# Nanobody mutations at the surface of ribonuclease VapC

The target is ribonuclease VapC from Actinomycetes, and the binder is a 119-residue nanobody. All structures and binding outcomes described here are computed, and none has been measured.

Target sequence: MNYLADTSAVWRLLRGQIGEPWPQHVARGLVSICPPVESELMPGLRADRDYEPFFTMLGRTFGWVPALEEPWPKVIAVQRDLVKIGHHRGPSPMDILIALTAEQHRLTVLHVDDDFAAIAKVRPDISMLRLQPQTG

Starting nanobody: QVQLQESGGGLVQAGGSLRLSCAASGSVSGYFAIGWYRQAPGKEREFVAAINRMGTTNYRDSVKGRFTISRDNAKNTVYLQMNSLKPEDTAVYYCAATSVEGDRATLYWGQGTQVTVSS

Predicted structure:
């Protein structure tokens, strides 16, 4: 497993807006998601009847890794570091949790979200890759 | 707007084969996944097989090796090849598709096609 997809990357991949090699990497099981991402996808459902079909196929499409255990002290430490450089209002706790989860599993964060660039300023040790959506 | 039309159901003897088709109207690029569910009388609807835009397939364990799902992008059609059919495969088979627009997923269902496998 090489990559952990953030919620922004997942939506783009599902819409078909990210070109090769990423669909092939996903098909080969190289791209995982984690519970924070699953949680952030939930508001995209219209009704309860959409849950099982969507999440069943999602689970077959992506690999899965557990979220960082007892994450909140580490999340708060990252938030404090962001305060020190004035970039704390952008990244959500979930963005930070996703980044820390990727670090724990030695994965690269895939995203289409400037908030991960802010996290990288205080945690340059966490590998990140911004995907380039295909314009329509 | 997405509409799904199933075809290919019918009556077949055990050990026989059928091929179900699901024709999707609307843009194929709008579908994340399309597949099949089935419902026998008195039972809950259950997953059978699905394929996504990336080519990932998924099968219910009881149909693995007997059923094959495939996609023809030129015809916007998904096929379920059902071989070695058993009486327990008897059900109404529903095509289902998940479309993703923006940050929203919407599920669409077809009307269903009857598959009956006689002993």
């Amino acid at each position: 497993m090489n990559y952990l997809a953030d919620t922004s990357a997942v939506w783009r991949l599902l819409r078909g807006q990210i070109g090769e090699p990423w669909p092939q990497h996903v098909a080969r099981g190289l791209v995982s998601i984690c519970p924070p991402v699953e949680s952030e996808l939930m508001p995209g459902l219209r009704a309860d009847r959409d849950y099982e079909p969507f999440f069943t196929m999602l689970g077959r499409t992506f690999g899965w890794v557990p979220a960082l255990e007892e994450p909140w002290p580490k999340v708060i430490a990252v938030q404090r570091d962001l305060v020190k450089i004035g970039h704390h209002r952008g990244p959500s706790p979930m963005d930070i949790l996703i980044a820390l989860t990727a670090e724990q599993h030695r994965l690269t964060v895939l995203h289409v979200d400037d908030d991960f660039a802010a996290i990288a300023k205080v945690r340059p040790d966490i590998s990140m890759l911004r995907l380039q959506p295909q314009t329509g | 707007q997405v509409q799904l039309q199933e075809s290919g159901g019918g009556l077949v003897q055990a050990g026989g084969s059928l091929r179900l088709s699901c024709a999707a109207s609307g843009s194929v690029s709008g579908y994340f996944a399309i597949g099949w569910y089935r419902q026998a009388p008195g039972k809950e609807r259950e997953f059978v097989a699905a394929i996504n835009r990336m080519g990932t397939t998924n099968y219910r364990d009881s149909v693995k090796g007997r059923f094959t799902i495939s996609r023809d992008n030129a015809k916007n059609t998904v096929y379920l090849q059902m071989n070695s059919l058993k009486p327990e495969d008897t059900a109404v088979y529903y095509c289902a598709a998940t479309s993703v627009e923006g940050d929203r997923a919407t599920l669409y269902w077809g009307q269903g096609t009857q598959v009956t496998v006689s002993s």

The site is mostly helical. Target residues W11, L14, F54 and M57 offer hydrophobic surface, as do L13, P23 and V26, while R15, R60 and T61 offer polar partners. Numbering is sequential along each chain and follows no antibody scheme.

Each mutant is made from, and compared with, the working design, meaning the best so far. At first this is the starting nanobody.

1. How do S to D at position 29 and F to L at position 32, both in CDR1, affect recognition of the target? Prediction: Recognition suffers. D29 reaches target R15, where serine had no stable partner. L32 keeps the ring's contacts with target L14, F54 and M57 but loses T61. Either mutation could be responsible, and neither is kept.

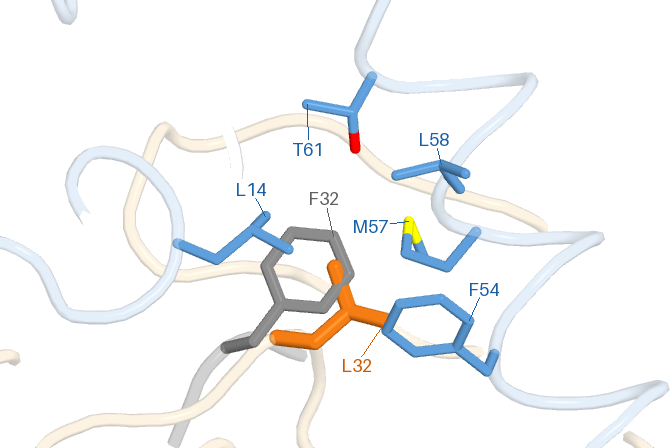
F to L at position 32, with the old side chain gray, the new one orange, and target L14, F54, M57, L58 and T61 blue. The close-ups each come from a single predicted structure, whose polar contacts are dashed; the text follows the consensus of the predictions, so the two can differ.

2. What is the expected outcome of F to L at position 32 with A to G at position 50, in CDR2? Prediction: Probably much diminished binding. L32 now misses target F54 and T61, and glycine gives up a faint contact with target M57. Shrinking both side chains may leave this patch underfilled.

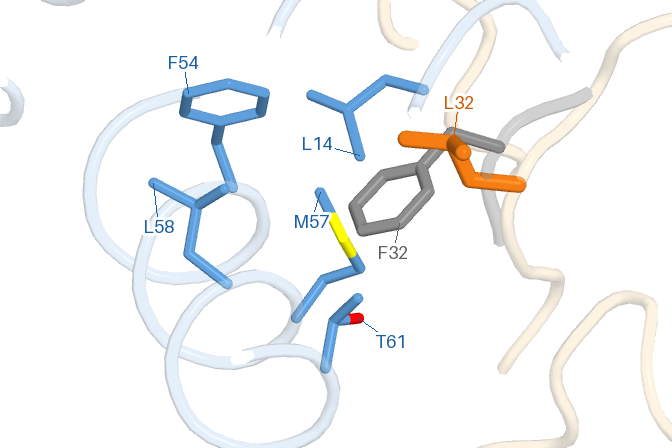
F to L at position 32, beside target L14, F54, M57 and T61.

3. Following V to L at position 100 and L to Q at position 107, both in CDR3, how does the mutant compare with the working design? Prediction: It binds far worse. V100 sat against target W11, L14 and R15, and L107 against target D50 and P53. The mutant cannot be placed reliably, so crowding at 100 and lost hydrophobic packing at 107 are only possibilities.

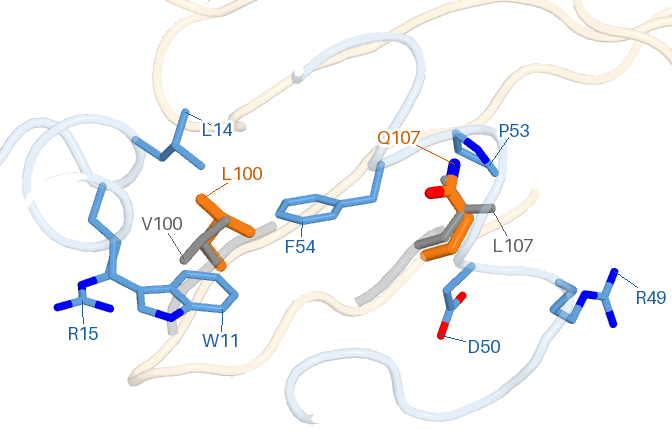
V to L at position 100 and L to Q at position 107, with target W11, L14, R15, D50 and P53.

4. Consider N to Y at position 52 in CDR2 and D to W at position 103 in CDR3. Do they raise, lower or preserve binding? Prediction: They lower it sharply. Y52 loses the hydrogen bond to target T61 and only grazes the surface. W103 still meets target W11 but, being uncharged, cannot keep aspartate's salt bridge to R15.

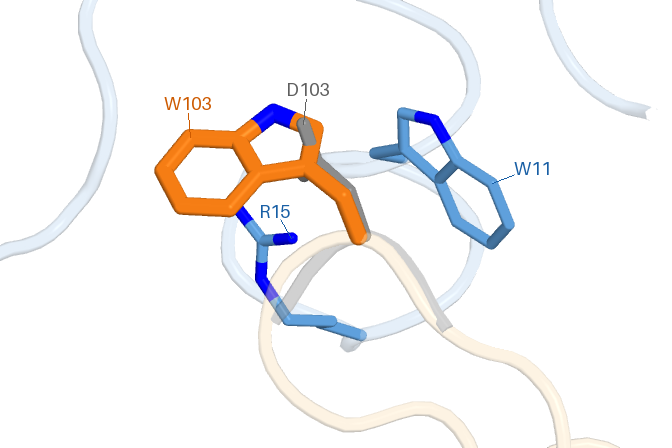
D to W at position 103, beside target W11 and R15.

5. Can T to E at position 56 in CDR2, with D to L at position 103, be regarded as beneficial? Prediction: No, the pair is strongly detrimental. E56 firms up a marginal contact with target A27, and L103 stays against target W11. The salt bridge to target R15 again disappears, suggesting that position 103 needs a polar group.

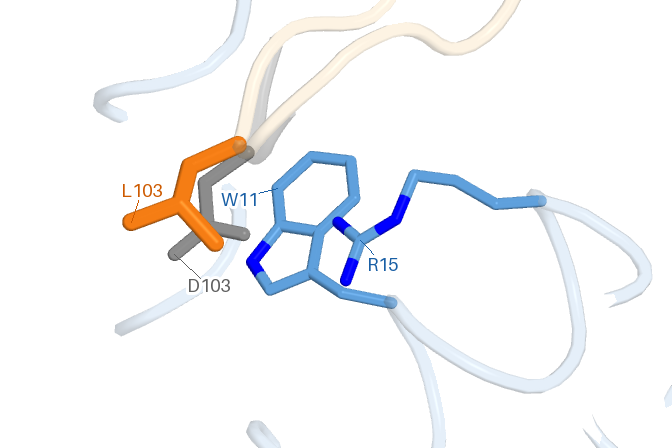
D to L at position 103, beside target W11 and R15.

6. Is F to V at position 32, with M to I at position 54 in CDR2, a favourable change? Prediction: No, highly unfavourable. Of the ring's target contacts, V32 retains only M57. M54 lay against target L13, P23 and V26, whereas the shorter, branched isoleucine merely brushes A27. Thinner packing in both loops plausibly explains the drop.

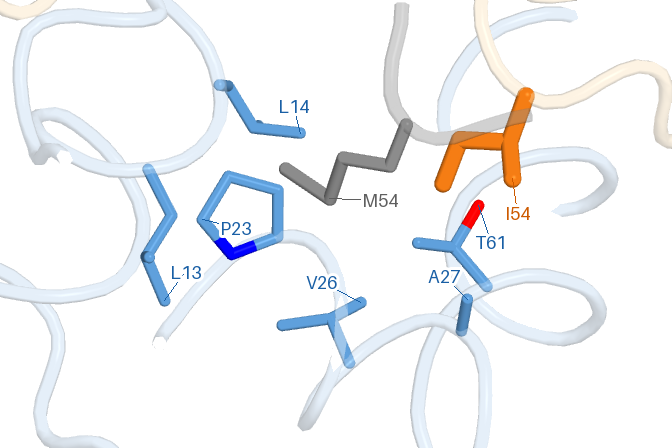
M to I at position 54, near target L13, P23, V26 and A27.

7. What happens to recognition with G to V at position 102 and L to W at position 107, both in CDR3? Prediction: It suffers greatly. V102 keeps the backbone hydrogen bond to target R15, and W107 adds target F54 and M57 to leucine's contacts. However, binder A33, N52 and M54 lose contacts with target M57, T61 and L13 respectively, so the added bulk may shift the other loops.

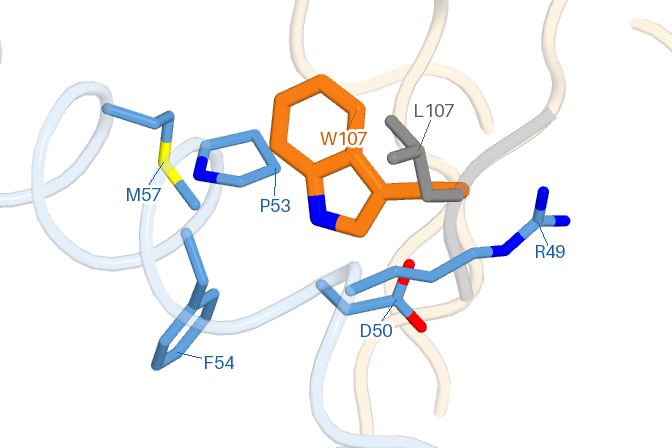
L to W at position 107, near target D50, P53, F54 and M57.

8. What outcome is expected from E to W at position 101 and D to I at position 103, both in CDR3? Prediction: Probably much weaker binding. E101 only skimmed target R15, while D103 formed a salt bridge with it and leaned on target W11. No dependable bound structure emerges, though removing both acidic groups near an arginine is a plausible cause.

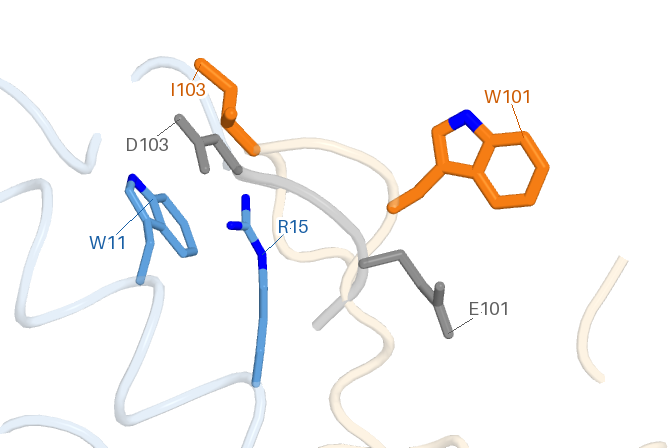
E to W at position 101 and D to I at position 103, with target W11 and R15.

9. After M to I at position 54 and G to Y at position 102, how does the mutant compare with the working design? Prediction: It binds worse. I54 holds target P23 and V26 and trades L13 for A27. Y102 preserves the backbone hydrogen bond to target R15. These modest differences do not clearly explain the decline.

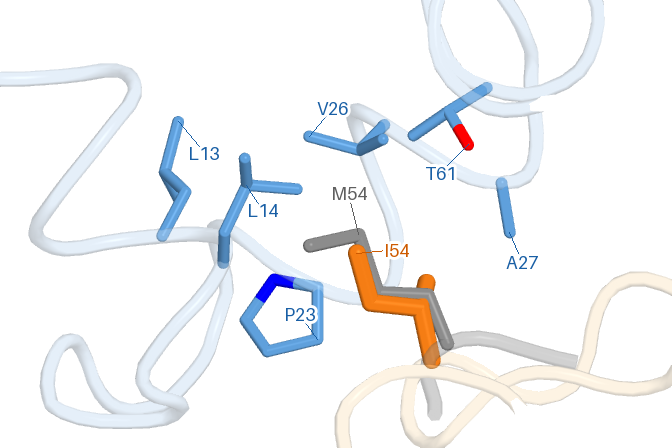
M to I at position 54, with target L13, P23, V26 and A27.

10. Take N to Y at position 52 with V to W at position 100. Is binding raised, lowered or preserved? Prediction: It is greatly lowered. N52 touched target M57 and hydrogen-bonded to T61, while V100 fitted against target W11, L14 and R15. The rings may be too large for these places, but the mutant's placement is too uncertain to tell.

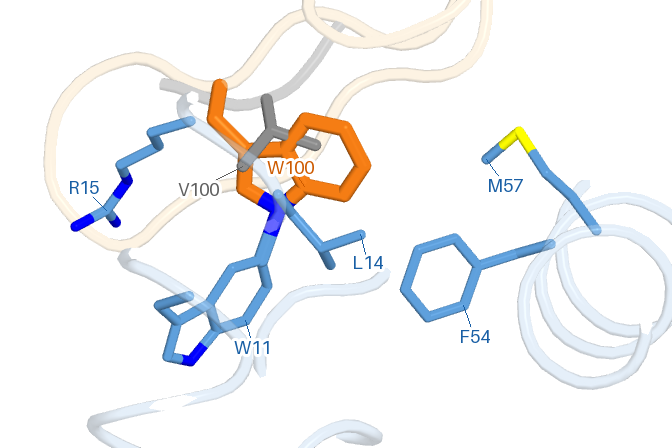
V to W at position 100, near target W11, L14 and R15.

11. Does engagement benefit from T to E at position 56 and V to Y at position 100? Prediction: No, the pair is very detrimental. T56 made only glancing contact with target A27, R60 and T61. As with the other enlargements of V100, no reliable complex results. This suggests limited room beside target W11 and L14, although each of those mutants carries a second mutation.

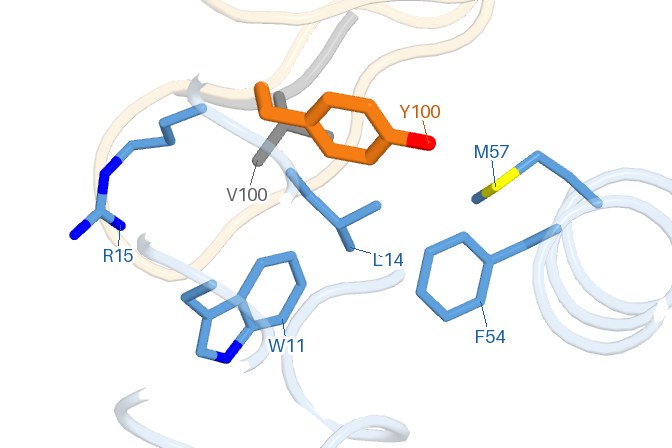
V to Y at position 100, near target W11, L14 and R15.

12. Would you call V to A at position 100, with D to N at position 103, favourable? Prediction: Roughly neutral. A100 still touches target W11 and L14, and its backbone hydrogen-bonds to R15. N103 stays on target W11 and replaces the salt bridge to R15 with a hydrogen bond, so a neutral polar partner may suffice. The starting nanobody remains the working design.

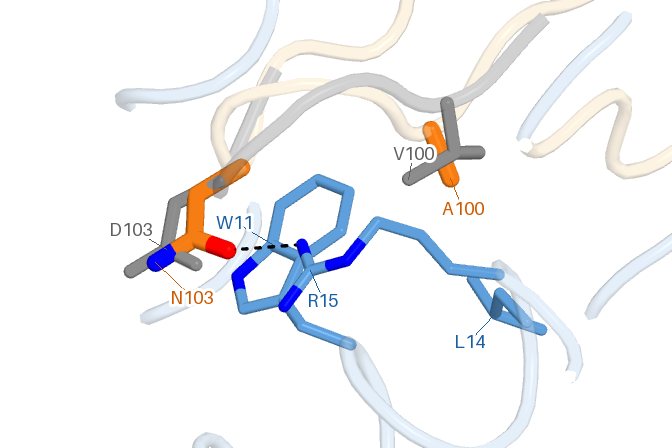
V to A at position 100 and D to N at position 103, with target W11, L14 and R15.

13. How is recognition affected by M to W at position 54 and T to I at position 98, in CDR3? Prediction: Recognition improves. W54 lays a broad ring on methionine's partners, target L13, P23 and V26. Threonine hardly reached target F54, whereas I98 rests on both F54 and M57. Better hydrophobic coverage at either position could outweigh the lost hydrogen bond from binder N52 to target T61. Both mutations enter the working design.

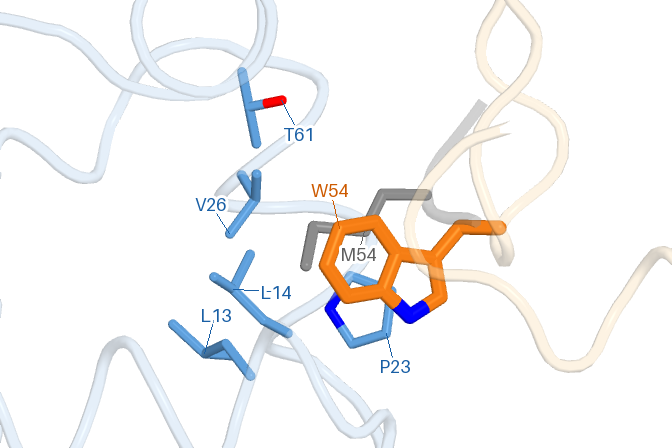
M to W at position 54, beside target L13, P23 and V26.

14. What is the expected outcome of F to V at position 32 with R to I at position 104, in CDR3? Prediction: Probably improved binding. V32 keeps target L14 and exchanges M57 and T61 for L58. Arginine only brushed target W11 and G44, while I104 settles against G44 and R46, perhaps helped by removing a positive charge near that target arginine. Framework Y37 also gains a hydrogen bond to target E52. Both mutations are carried forward.

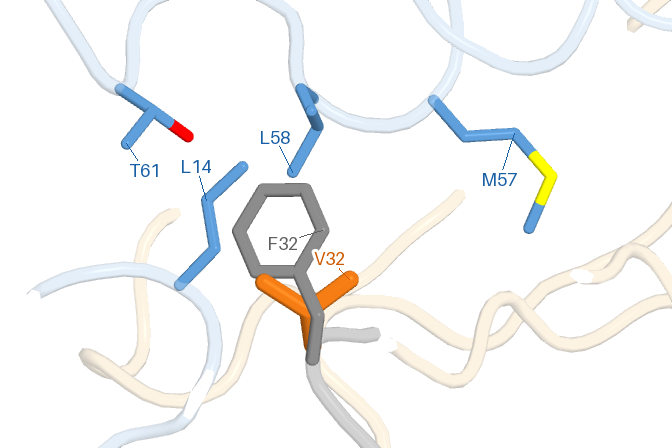
F to V at position 32, beside target L14, M57, L58 and T61.

15. Following A to D at position 33 in CDR1 and R to T at position 53 in CDR2, how does the mutant compare with the working design? Prediction: It binds far worse. D33 stays on target M57 and gains a salt bridge to R60. T53, however, loses arginine's hydrogen bond to the target L14 backbone and its contact with G16. That loss, or a charge against methionine, may outweigh the new bridge.

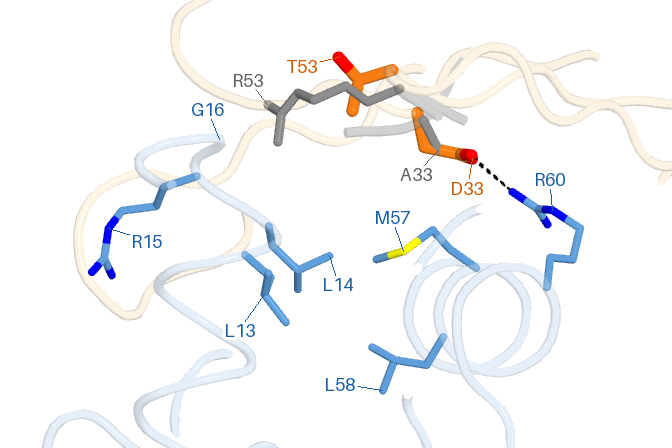
A to D at position 33 and R to T at position 53, with target L14, G16, M57 and R60.

16. Consider A to Q at position 33 and L to T at position 107. Do they raise, lower or preserve binding? Prediction: They roughly preserve it. Q33 touches target M57 as alanine did. T107 keeps target P53 and swaps packing against D50 for a backbone hydrogen bond. Retaining the same partners may explain the tolerance, and neither mutation is adopted.

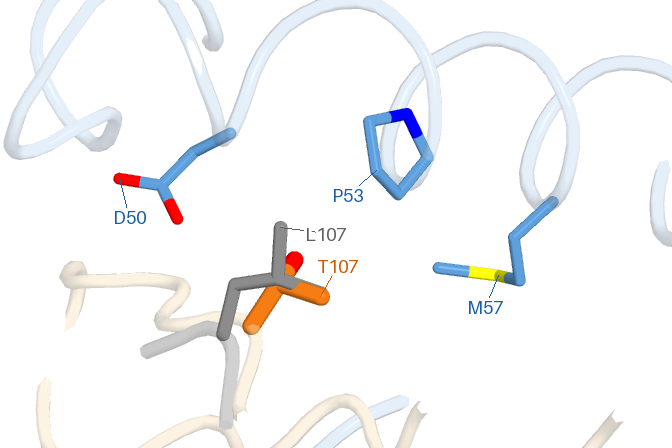
L to T at position 107, near target D50, P53 and M57.

17. Can G to Q at position 102, with I to R at position 104, be regarded as beneficial? Prediction: No, the pair is detrimental. Q102 retains the backbone hydrogen bond to target R15, but the restored arginine only grazes target G44 and R46, and binder Y37 loses target E52. This fits a preference for isoleucine at 104, though replacing glycine may also contribute.

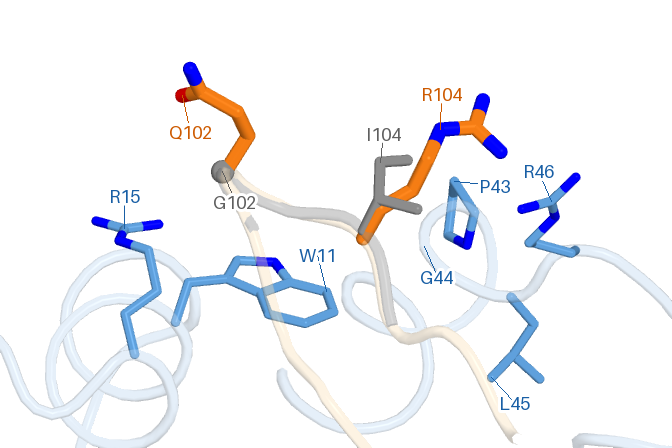
G to Q at position 102 and I to R at position 104, with target W11, R15, G44 and R46.

The best design overall is mutant 14, which is predicted to bind far better than the start and has a confidently modelled interface. It carries F to V at position 32, M to W at position 54, T to I at position 98 and R to I at position 104.

Final nanobody: QVQLQESGGGLVQAGGSLRLSCAASGSVSGYVAIGWYRQAPGKEREFVAAINRWGTTNYRDSVKGRFTISRDNAKNTVYLQMNSLKPEDTAVYYCAAISVEGDIATLYWGQGTQVTVSS

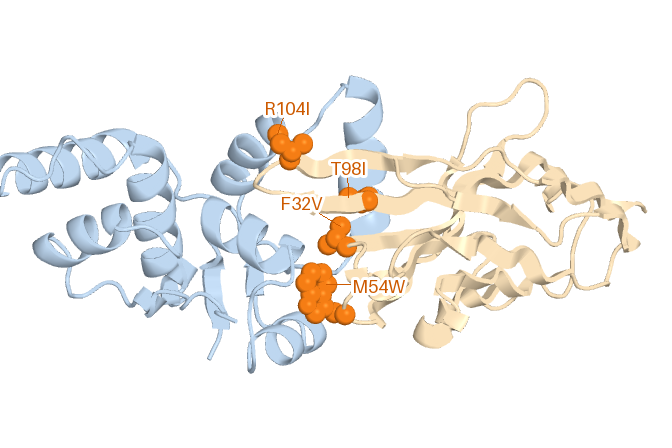
The final complex, with the target pale blue, the binder pale orange and the side chains that differ from the start as orange spheres.

What does this target want from a binder? Because the mutations come in pairs, preferences at single positions are inferences. The predictions favour hydrophobic side chains matched to each patch: a broad ring at binder position 54 over target L13, P23 and V26, isoleucine at 98 on target F54 and M57, and isoleucine at 104 by target G44 and R46. Position 100 suits a small residue, valine or alanine. Position 32 seems to depend on context, since valine appears in both a large predicted loss and a gain.

Around this packing, the predictions favour aspartate or asparagine at binder position 103 for target R15, asparagine at 52 for target T61, and arginine at 53 for the target L14 backbone. Leucine or threonine serves at 107 against target P53, and alanine or glutamine at 33 against target M57.

The changes to avoid are those that accompany weaker predicted binding: larger residues at 100, hydrophobic residues at 103, tyrosine at 52, isoleucine at 54, glutamate at 56, and aspartate at 33 together with threonine at 53. Glycine is also best kept at 102, where it may let the loop bend more easily.